Researcher: The target is the putative monooxygenase YcnE from Marinilabiliaceae.

Target sequence: MILITVNFYPSAKHKEDFVLAFNKLAEASRKEDGCITYDIYPKGDGSSEFFLLEKWESKAKLDAHGKSAHFVEFMNAPKEWYEKETKITVYNAKEIE

Starting minibinder: RRRRDLAELERFIRLVAQNPGARRTLDLHDVEFELENRDDGILTVRVPGLGLTVEADADDPEAVSVILDFLWDLARWAQ

Computed backbone of the complex, before any changes:
Amino acid sequence: MILITVNFYPSAKHKEDFVLAFNKLAEASRKEDGCITYDIYPKGDGSSEFFLLEKWESKAKLDAHGKSAHFVEFMNAPKEWYEKETKITVYNAKEIE
Amino acid sequence: RRRRDLAELERFIRLVAQNPGARRTLDLHDVEFELENRDDGILTVRVPGLGLTVEADADDPEAVSVILDFLWDLARWAQ
């Protein structure tokens, strides 16, 4: 299983633009074969920060996601939407129990 | 874009992942990649032109392979 965490840092000005684009991405991604989890959370402290948790059955399934039209469209969003670099962390993971 | 460029990127990432403390910069198709194997064993790749940082355990070959494929797609796709 591939586990991915993503930290997004949209500005307050572009938060709504980010949320609309992300919802489109997430809706399509959850329908992909091999997508186990695709859940986004606001930080909850009044900031514009978001945390995404992804789980994929395999590297091959994740590779297909990275080539999808909905992923490419999301990655085309203007850099000006963000105050800080998006941070992606990749884990090769196994659930305990 | 060519197969040689993928082999070059793969070799570069493997070199950095195998050498704690290594730092390298690579330009592919006008995309700059800044690679670092941190002293704590985290492989970090910054892509300043795209506003991204991607990280994984440098000793996890599957996670490193995921990063390789992701960076390759970004480099091909950016132009």
């Amino acid at each position: 299983m591939i586990l991915i965490t993503v930290n997004f840092y949209p500005s307050a000005k572009h938060k709504e633009d980010f949320v609309l684009a992300f919802n489109k991405l997430a809706e399509a991604s959850r329908k992909e074969d091999g997508c186990i989890t695709y859940d986004i959370y606001p930080k909850g402290d009044g900031s514009s920060e978001f945390f995404l948790l992804e789980k994929w059955e395999s590297k091959a399934k994740l590779d297909a996601h990275g080539k999808s039209a909905h992923f490419v469209e999301f990655m085309n969003a203007p850099k000006e939407w963000y105050e800080k670099e998006t941070k992606i962390t990749v884990y090769n993971a196994k659930e305990i129990e | 874009r060519r197969r040689r460029d993928l082999a070059e990127l793969e070799r570069f990432i493997r070199l950095v992942a195998q050498n704690p403390g290594a730092r390298r910069t690579l330009d592919l198709h006008d995309v700059e990649f800044e690679l670092e194997n941190r002293d704590d064993g985290i492989l970090t790749v910054r892509v300043p032109g795209l506003g991204l940082t991607v990280e994984a355990d440098a000793d996890d070959p599957e996670a490193v392979s995921v990063i390789l494929d992701f960076l390759w797609d970004l480099a091909r796709w950016a132009q």

All structures and binding effects here are computed, and would need experiments to confirm them.

True or false: D73Y/W77H weakens binding relative to the template, our running best, which for now is the starting binder.

Modeller: False; predicted binding barely shifts, and the template stays. Binder Y73 trades a salt bridge to target K67 for a hydrogen bond to its backbone and added packing on G66 and V72. Binder H77 loses most of tryptophan's contact with target V72 and M75, so gains and losses may cancel.

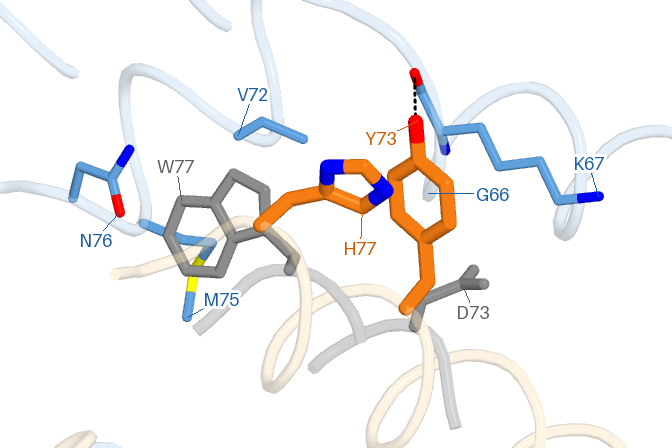
D73Y/W77H beside target G66, K67, V72, M75 and N76, with old side chains gray, new ones orange and target residues blue. Dashes in these pictures mark polar contacts in a single prediction; the text counts only contacts that most of the models share.

Researcher: Does G49W/T53Y improve binding, or is it a liability?

Modeller: It's a large predicted liability. In the template, binder G49 makes a backbone hydrogen bond to target K79, while binder T53 hydrogen-bonds to target E85 and pairs with the backbone of T86 and I88. The variant has no reliable pose; either aromatic ring might disturb this strand pairing.

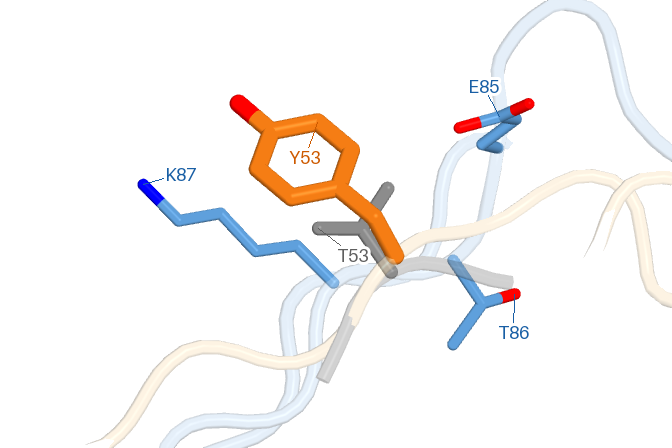
T53Y laid onto the template's pose, near target E85, T86 and K87.

Researcher: Would you keep L50F/D69N or drop it?

Modeller: Keep it; predicted binding improves, making this the template. Binder N69 gives up a salt bridge to target K59, but replaces a like-charge encounter with target D63 by a hydrogen bond. Binder F50 grazes target M75 and K79, where leucine grazed only K79. Relieved repulsion is plausible, though neither swap is isolated.

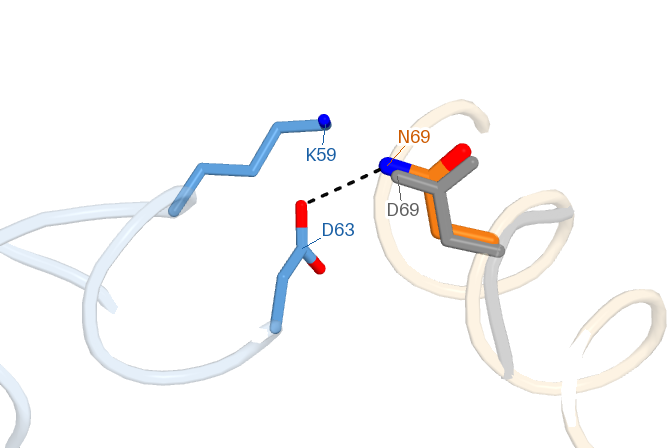
D69N beside target K59 and D63.

Researcher: Is F50V/N69K better, worse or the same as the template?

Modeller: Far worse in the prediction, with no dependable pose. The swaps remove the binder's lightly touching F50 ring and the N69 amide that bonds to target D63. Lysine could suit that acid, but target K59 and K67 might repel it. Either swap could be responsible.

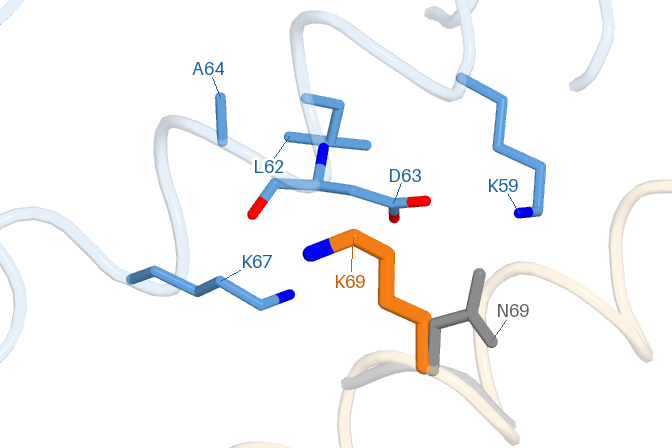
N69K laid onto the template's pose, near target K59, D63 and K67.

Researcher: True or false: V54M/A56M makes a weaker binder.

Modeller: True, it is predicted to be much weaker. Both methionines retain the original packing on target I88 and V90, but binder E62 loses its packing on target K59 and N92, and binder A63 leaves target V90. Longer side chains on the binder's strand may push its neighbouring helix away.

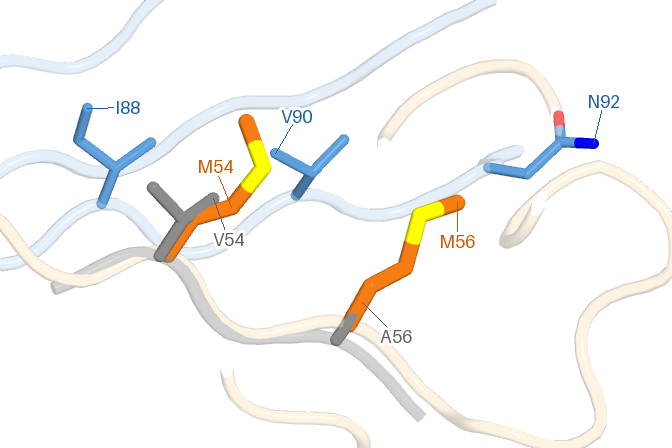
V54M/A56M beside target I88, V90 and N92.

Researcher: Is I67S an improvement or a liability?

Modeller: A severe liability, as modelled. Binder I67 only brushes target V90, and serine makes no lasting contact. Yet binder F70 also loses target I88, and binder D73 loses its salt bridge to target K67, suggesting that isoleucine holds the binder's helix in position.

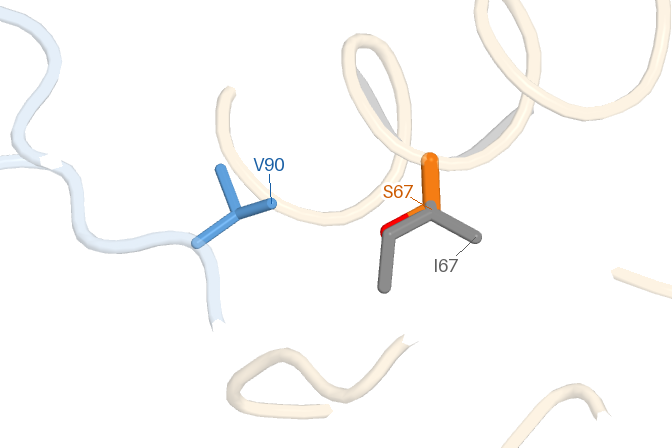
I67S beside target V90.

Researcher: Would you keep or drop E62W?

Modeller: Drop it; predicted binding suffers greatly. Binder E62 rests against target K59 and N92, whereas the tryptophan design cannot be placed with confidence. A bulky ring probably fits these polar neighbours poorly.

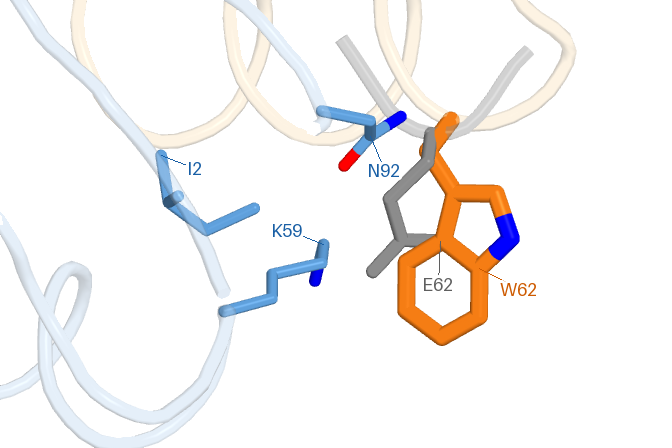
E62W beside target I2, K59 and N92.

Researcher: Is A63L/F70S better, worse or the same?

Modeller: About the same by prediction, so the template stands. Binder L63 extends alanine's contact with target V90 to K59, Y91 and N92. Binder S70 loses the ring's packing on target F71 and I88, instead hydrogen-bonding to the backbone of target G66. One swap may offset the other.

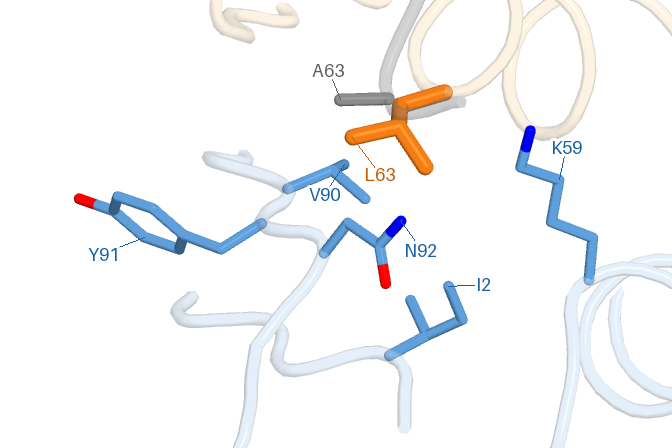
A63L beside target I2, K59, V90, Y91 and N92.

Researcher: True or false: A63D weakens binding.

Modeller: True, computed binding is far weaker, and no trustworthy pose emerges. Binder A63 lies against the hydrophobic target V90. Aspartate there would probably have to shed water without finding a compensating charge.

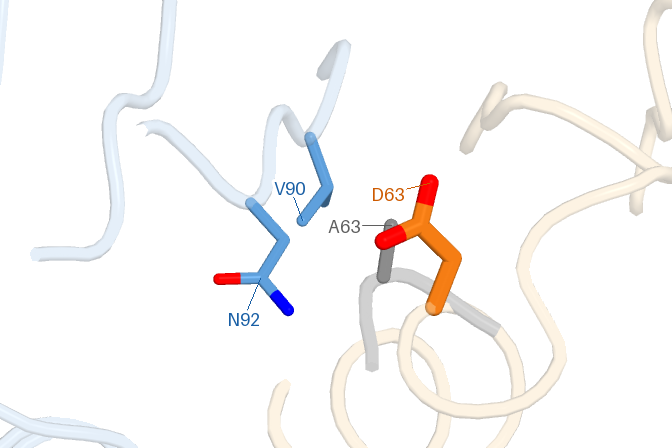
A63D beside target V90 and N92.

Researcher: Does D60L help binding, or is it a liability?

Modeller: It's a major predicted liability. Binder D60 sits in the loop leading into the interface helix and touches target N92. With leucine the pose is uncertain; the loop may need a small polar residue for its shape or for that contact.

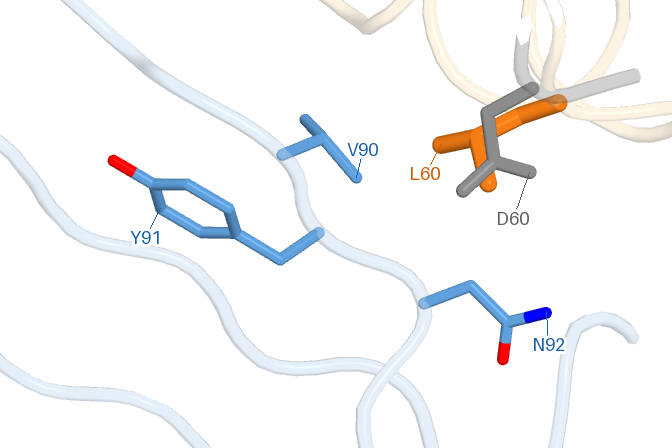
D60L beside target V90, Y91 and N92.

Researcher: Would you keep the E62D/R76K design?

Modeller: Either way; predicted binding hardly moves, so the template is unchanged. Binder D62 turns packing on target K59 and N92 into a salt bridge and a hydrogen bond, respectively. Binder K76 no longer sits close to the like-charged target K67, as arginine did. These contacts look favorable and don't explain the lack of gain.

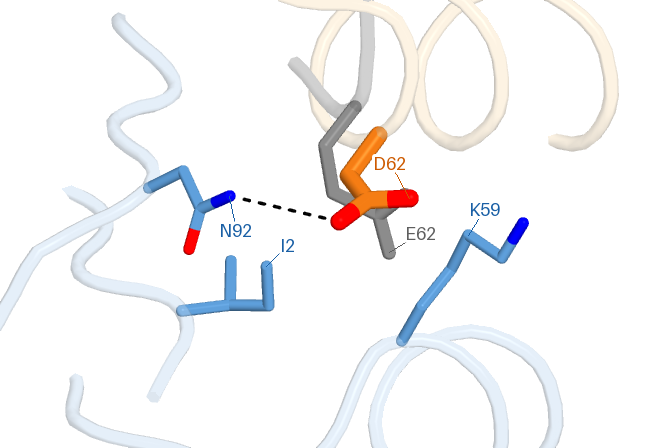
E62D beside target I2, K59 and N92.

Researcher: How does S65D compare with the template: better, worse or the same?

Modeller: Better, by prediction, and it becomes the template. Binder S65 already touches target K59; aspartate keeps that contact and adds a salt bridge, while binder E62 gains packing on target I2. The gain belongs to this single swap, probably through charge pairing.

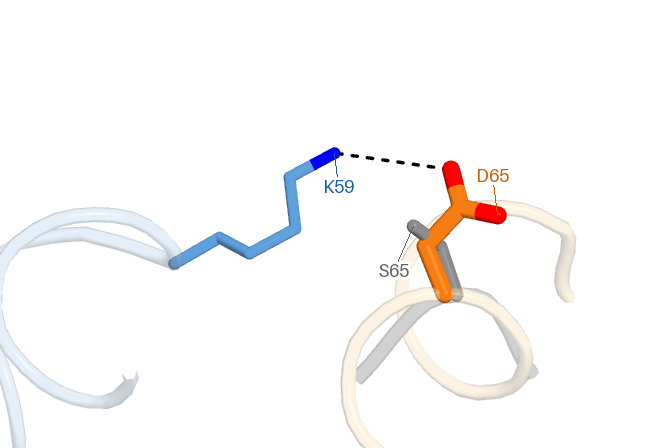
S65D beside target K59.

Researcher: True or false: R46Y/E55D gives a weaker binder.

Modeller: True, far weaker as modelled. Binder R46 forms a salt bridge with target E85, whereas tyrosine finds no stable partner. Binder D55 preserves both the salt bridge to target K87 and the backbone pairing with I88 and V90. That points toward the lost arginine, without isolating it.

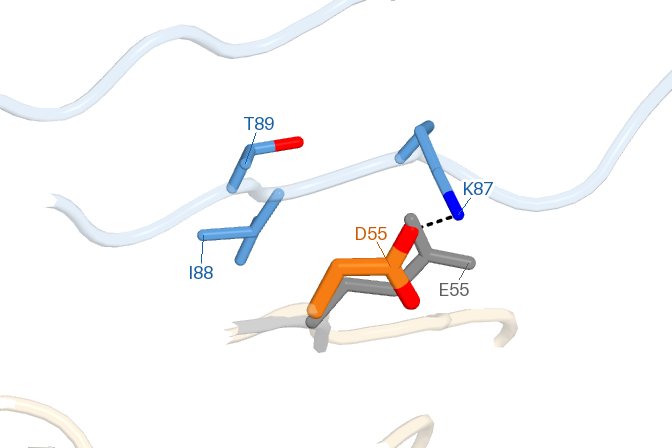
E55D beside target K87, I88 and T89.

Researcher: Does R1S/D73R improve binding or harm it?

Modeller: Neither; it's predicted to be neutral and isn't carried forward. Binder position 1 has no persistent target contact either way. Binder R73 exchanges aspartate's salt bridge with target K67 for one with target D63, and touches G66. This target helix offers both charges, which may explain the tolerance.

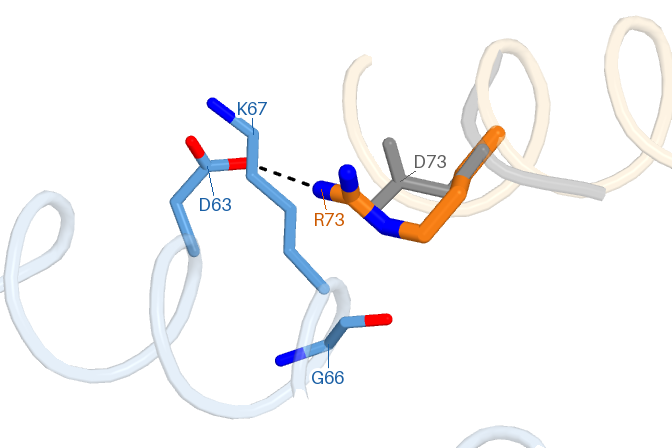
D73R beside target D63, G66 and K67.

Researcher: Keep or drop T53E/D73T?

Modeller: Drop it; expected binding falls steeply, leaving the pose unresolved. Glutamate puts an acid where binder T53 hydrogen-bonds to target E85, while threonine removes the charge that pairs binder D73 with target K67. Other designs tolerate replacing D73, so repulsion from target E85 is the likelier cause, though unproven.

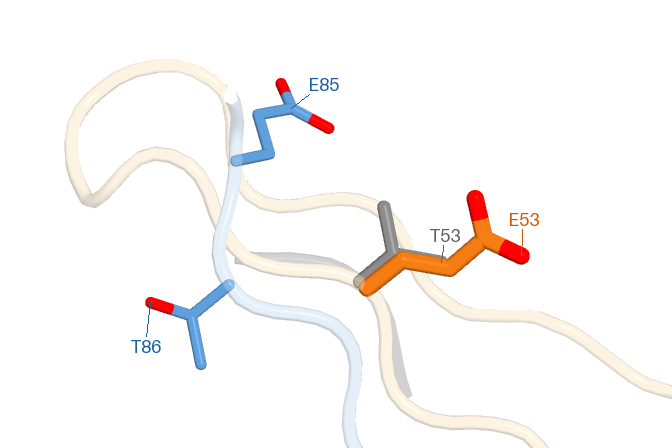
T53E laid onto the template's pose, near target E85 and T86.

Researcher: Is E62R better, worse or the same?

Modeller: Much worse in the prediction, with no convincing placement. In this template, binder E62 touches target I2 and hydrogen-bonds to N92. Arginine adds length and a positive charge near target K59. Alongside the tryptophan and aspartate designs, this suggests a preference for a modestly sized acid.

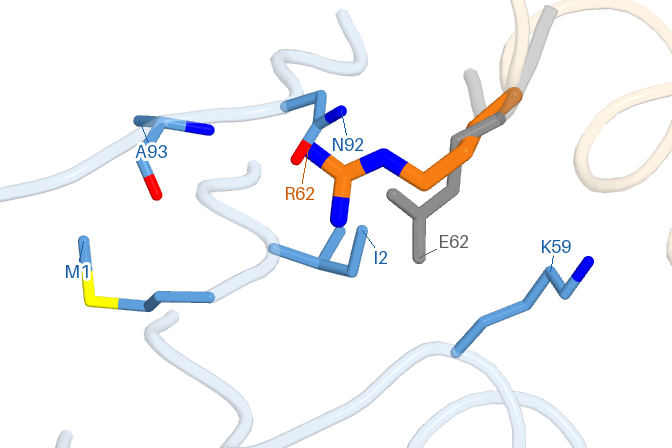
E62R laid onto the template's pose, near target I2, K59 and N92.

Researcher: True or false: A63L/N69E weakens binding.

Modeller: False, predicted binding strengthens, and this becomes the template. Binder A63 only grazes target V90, while leucine settles against V90, Y91 and N92. Binder E69 gains a salt bridge to target K67, though its hydrogen bond to target D63 gives way to like-charge proximity. Elsewhere, binder D60 gains a hydrogen bond to target N92, and binder E55 loses its salt bridge to target K87. The gains apparently outweigh the costs, but neither swap earns sole credit.

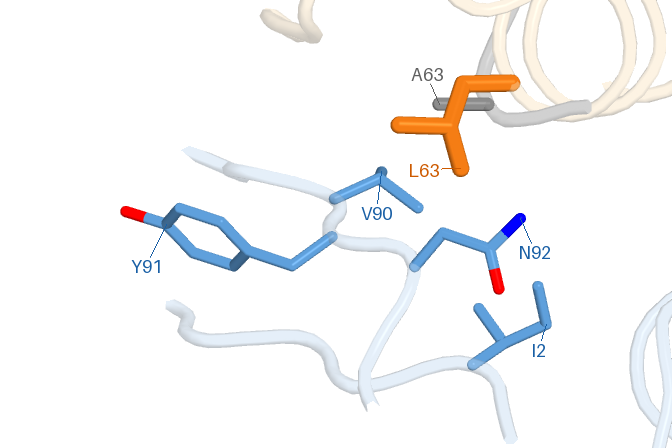
A63L beside target I2, V90, Y91 and N92.

Researcher: Does D60N/E62D improve binding, or is it a liability?

Modeller: It's a predicted liability. Binder D60 and E62 both hydrogen-bond to target N92. After the swaps, binder N60 merely skims it, while binder D62 and D65 form salt bridges with target K59. Those bridges seem not to repay the lost hydrogen bonds.

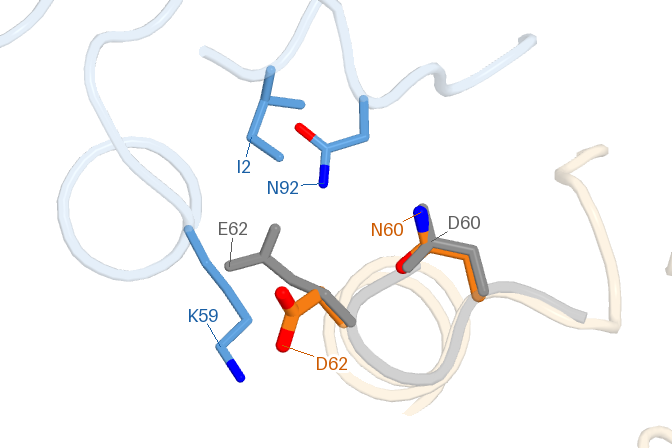
D60N/E62D beside target I2, K59 and N92.

Researcher: Which design is best overall?

Modeller: The one carrying L50F/A63L/S65D/D69E relative to the start. It is predicted to bind far better than the starting binder, with a confidently modelled interface.

Final sequence: RRRRDLAELERFIRLVAQNPGARRTLDLHDVEFELENRDDGILTVRVPGFGLTVEADADDPELVDVILEFLWDLARWAQ

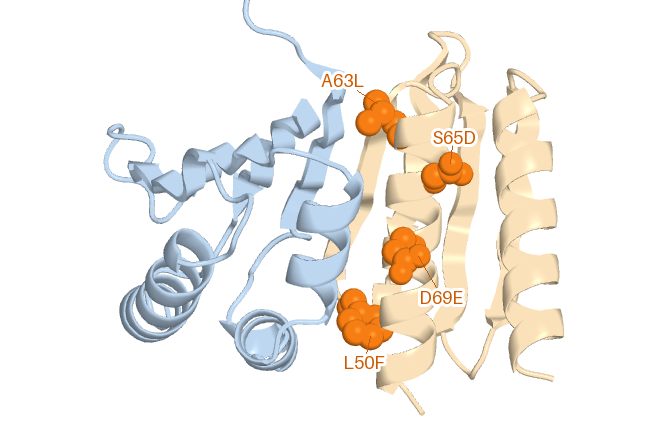
The whole final complex, with the target pale blue, the binder pale orange and side chains that differ from the start as orange spheres.

Researcher: What does this target want from a binder?

Modeller: The predictions favor a strand whose G51, T53 and E55 pair with the backbone of target T86, I88 and V90. Compact binder V54 and A56 cover target I88 and V90, while binder R46 and T53 offer a positive charge and a hydroxyl to target E85.

On the binder's helix, they favor hydrophobic L63 against target V90 and Y91, aromatic F70 and W77 around target F71, and I67 as a likely support. Acids suit the polar sites: binder D60 and E62 at target N92, binder D65 beside target K59, and binder E69 and D73 at target K67, although position 73 appears tolerant.

They disfavor leucine at binder position 60, tryptophan or arginine at 62, aspartate at 63 and serine at 67. Paired swaps also caution, less specifically, against adding bulk along the binder's strand, placing an acid opposite target E85, or removing the arginine that meets it.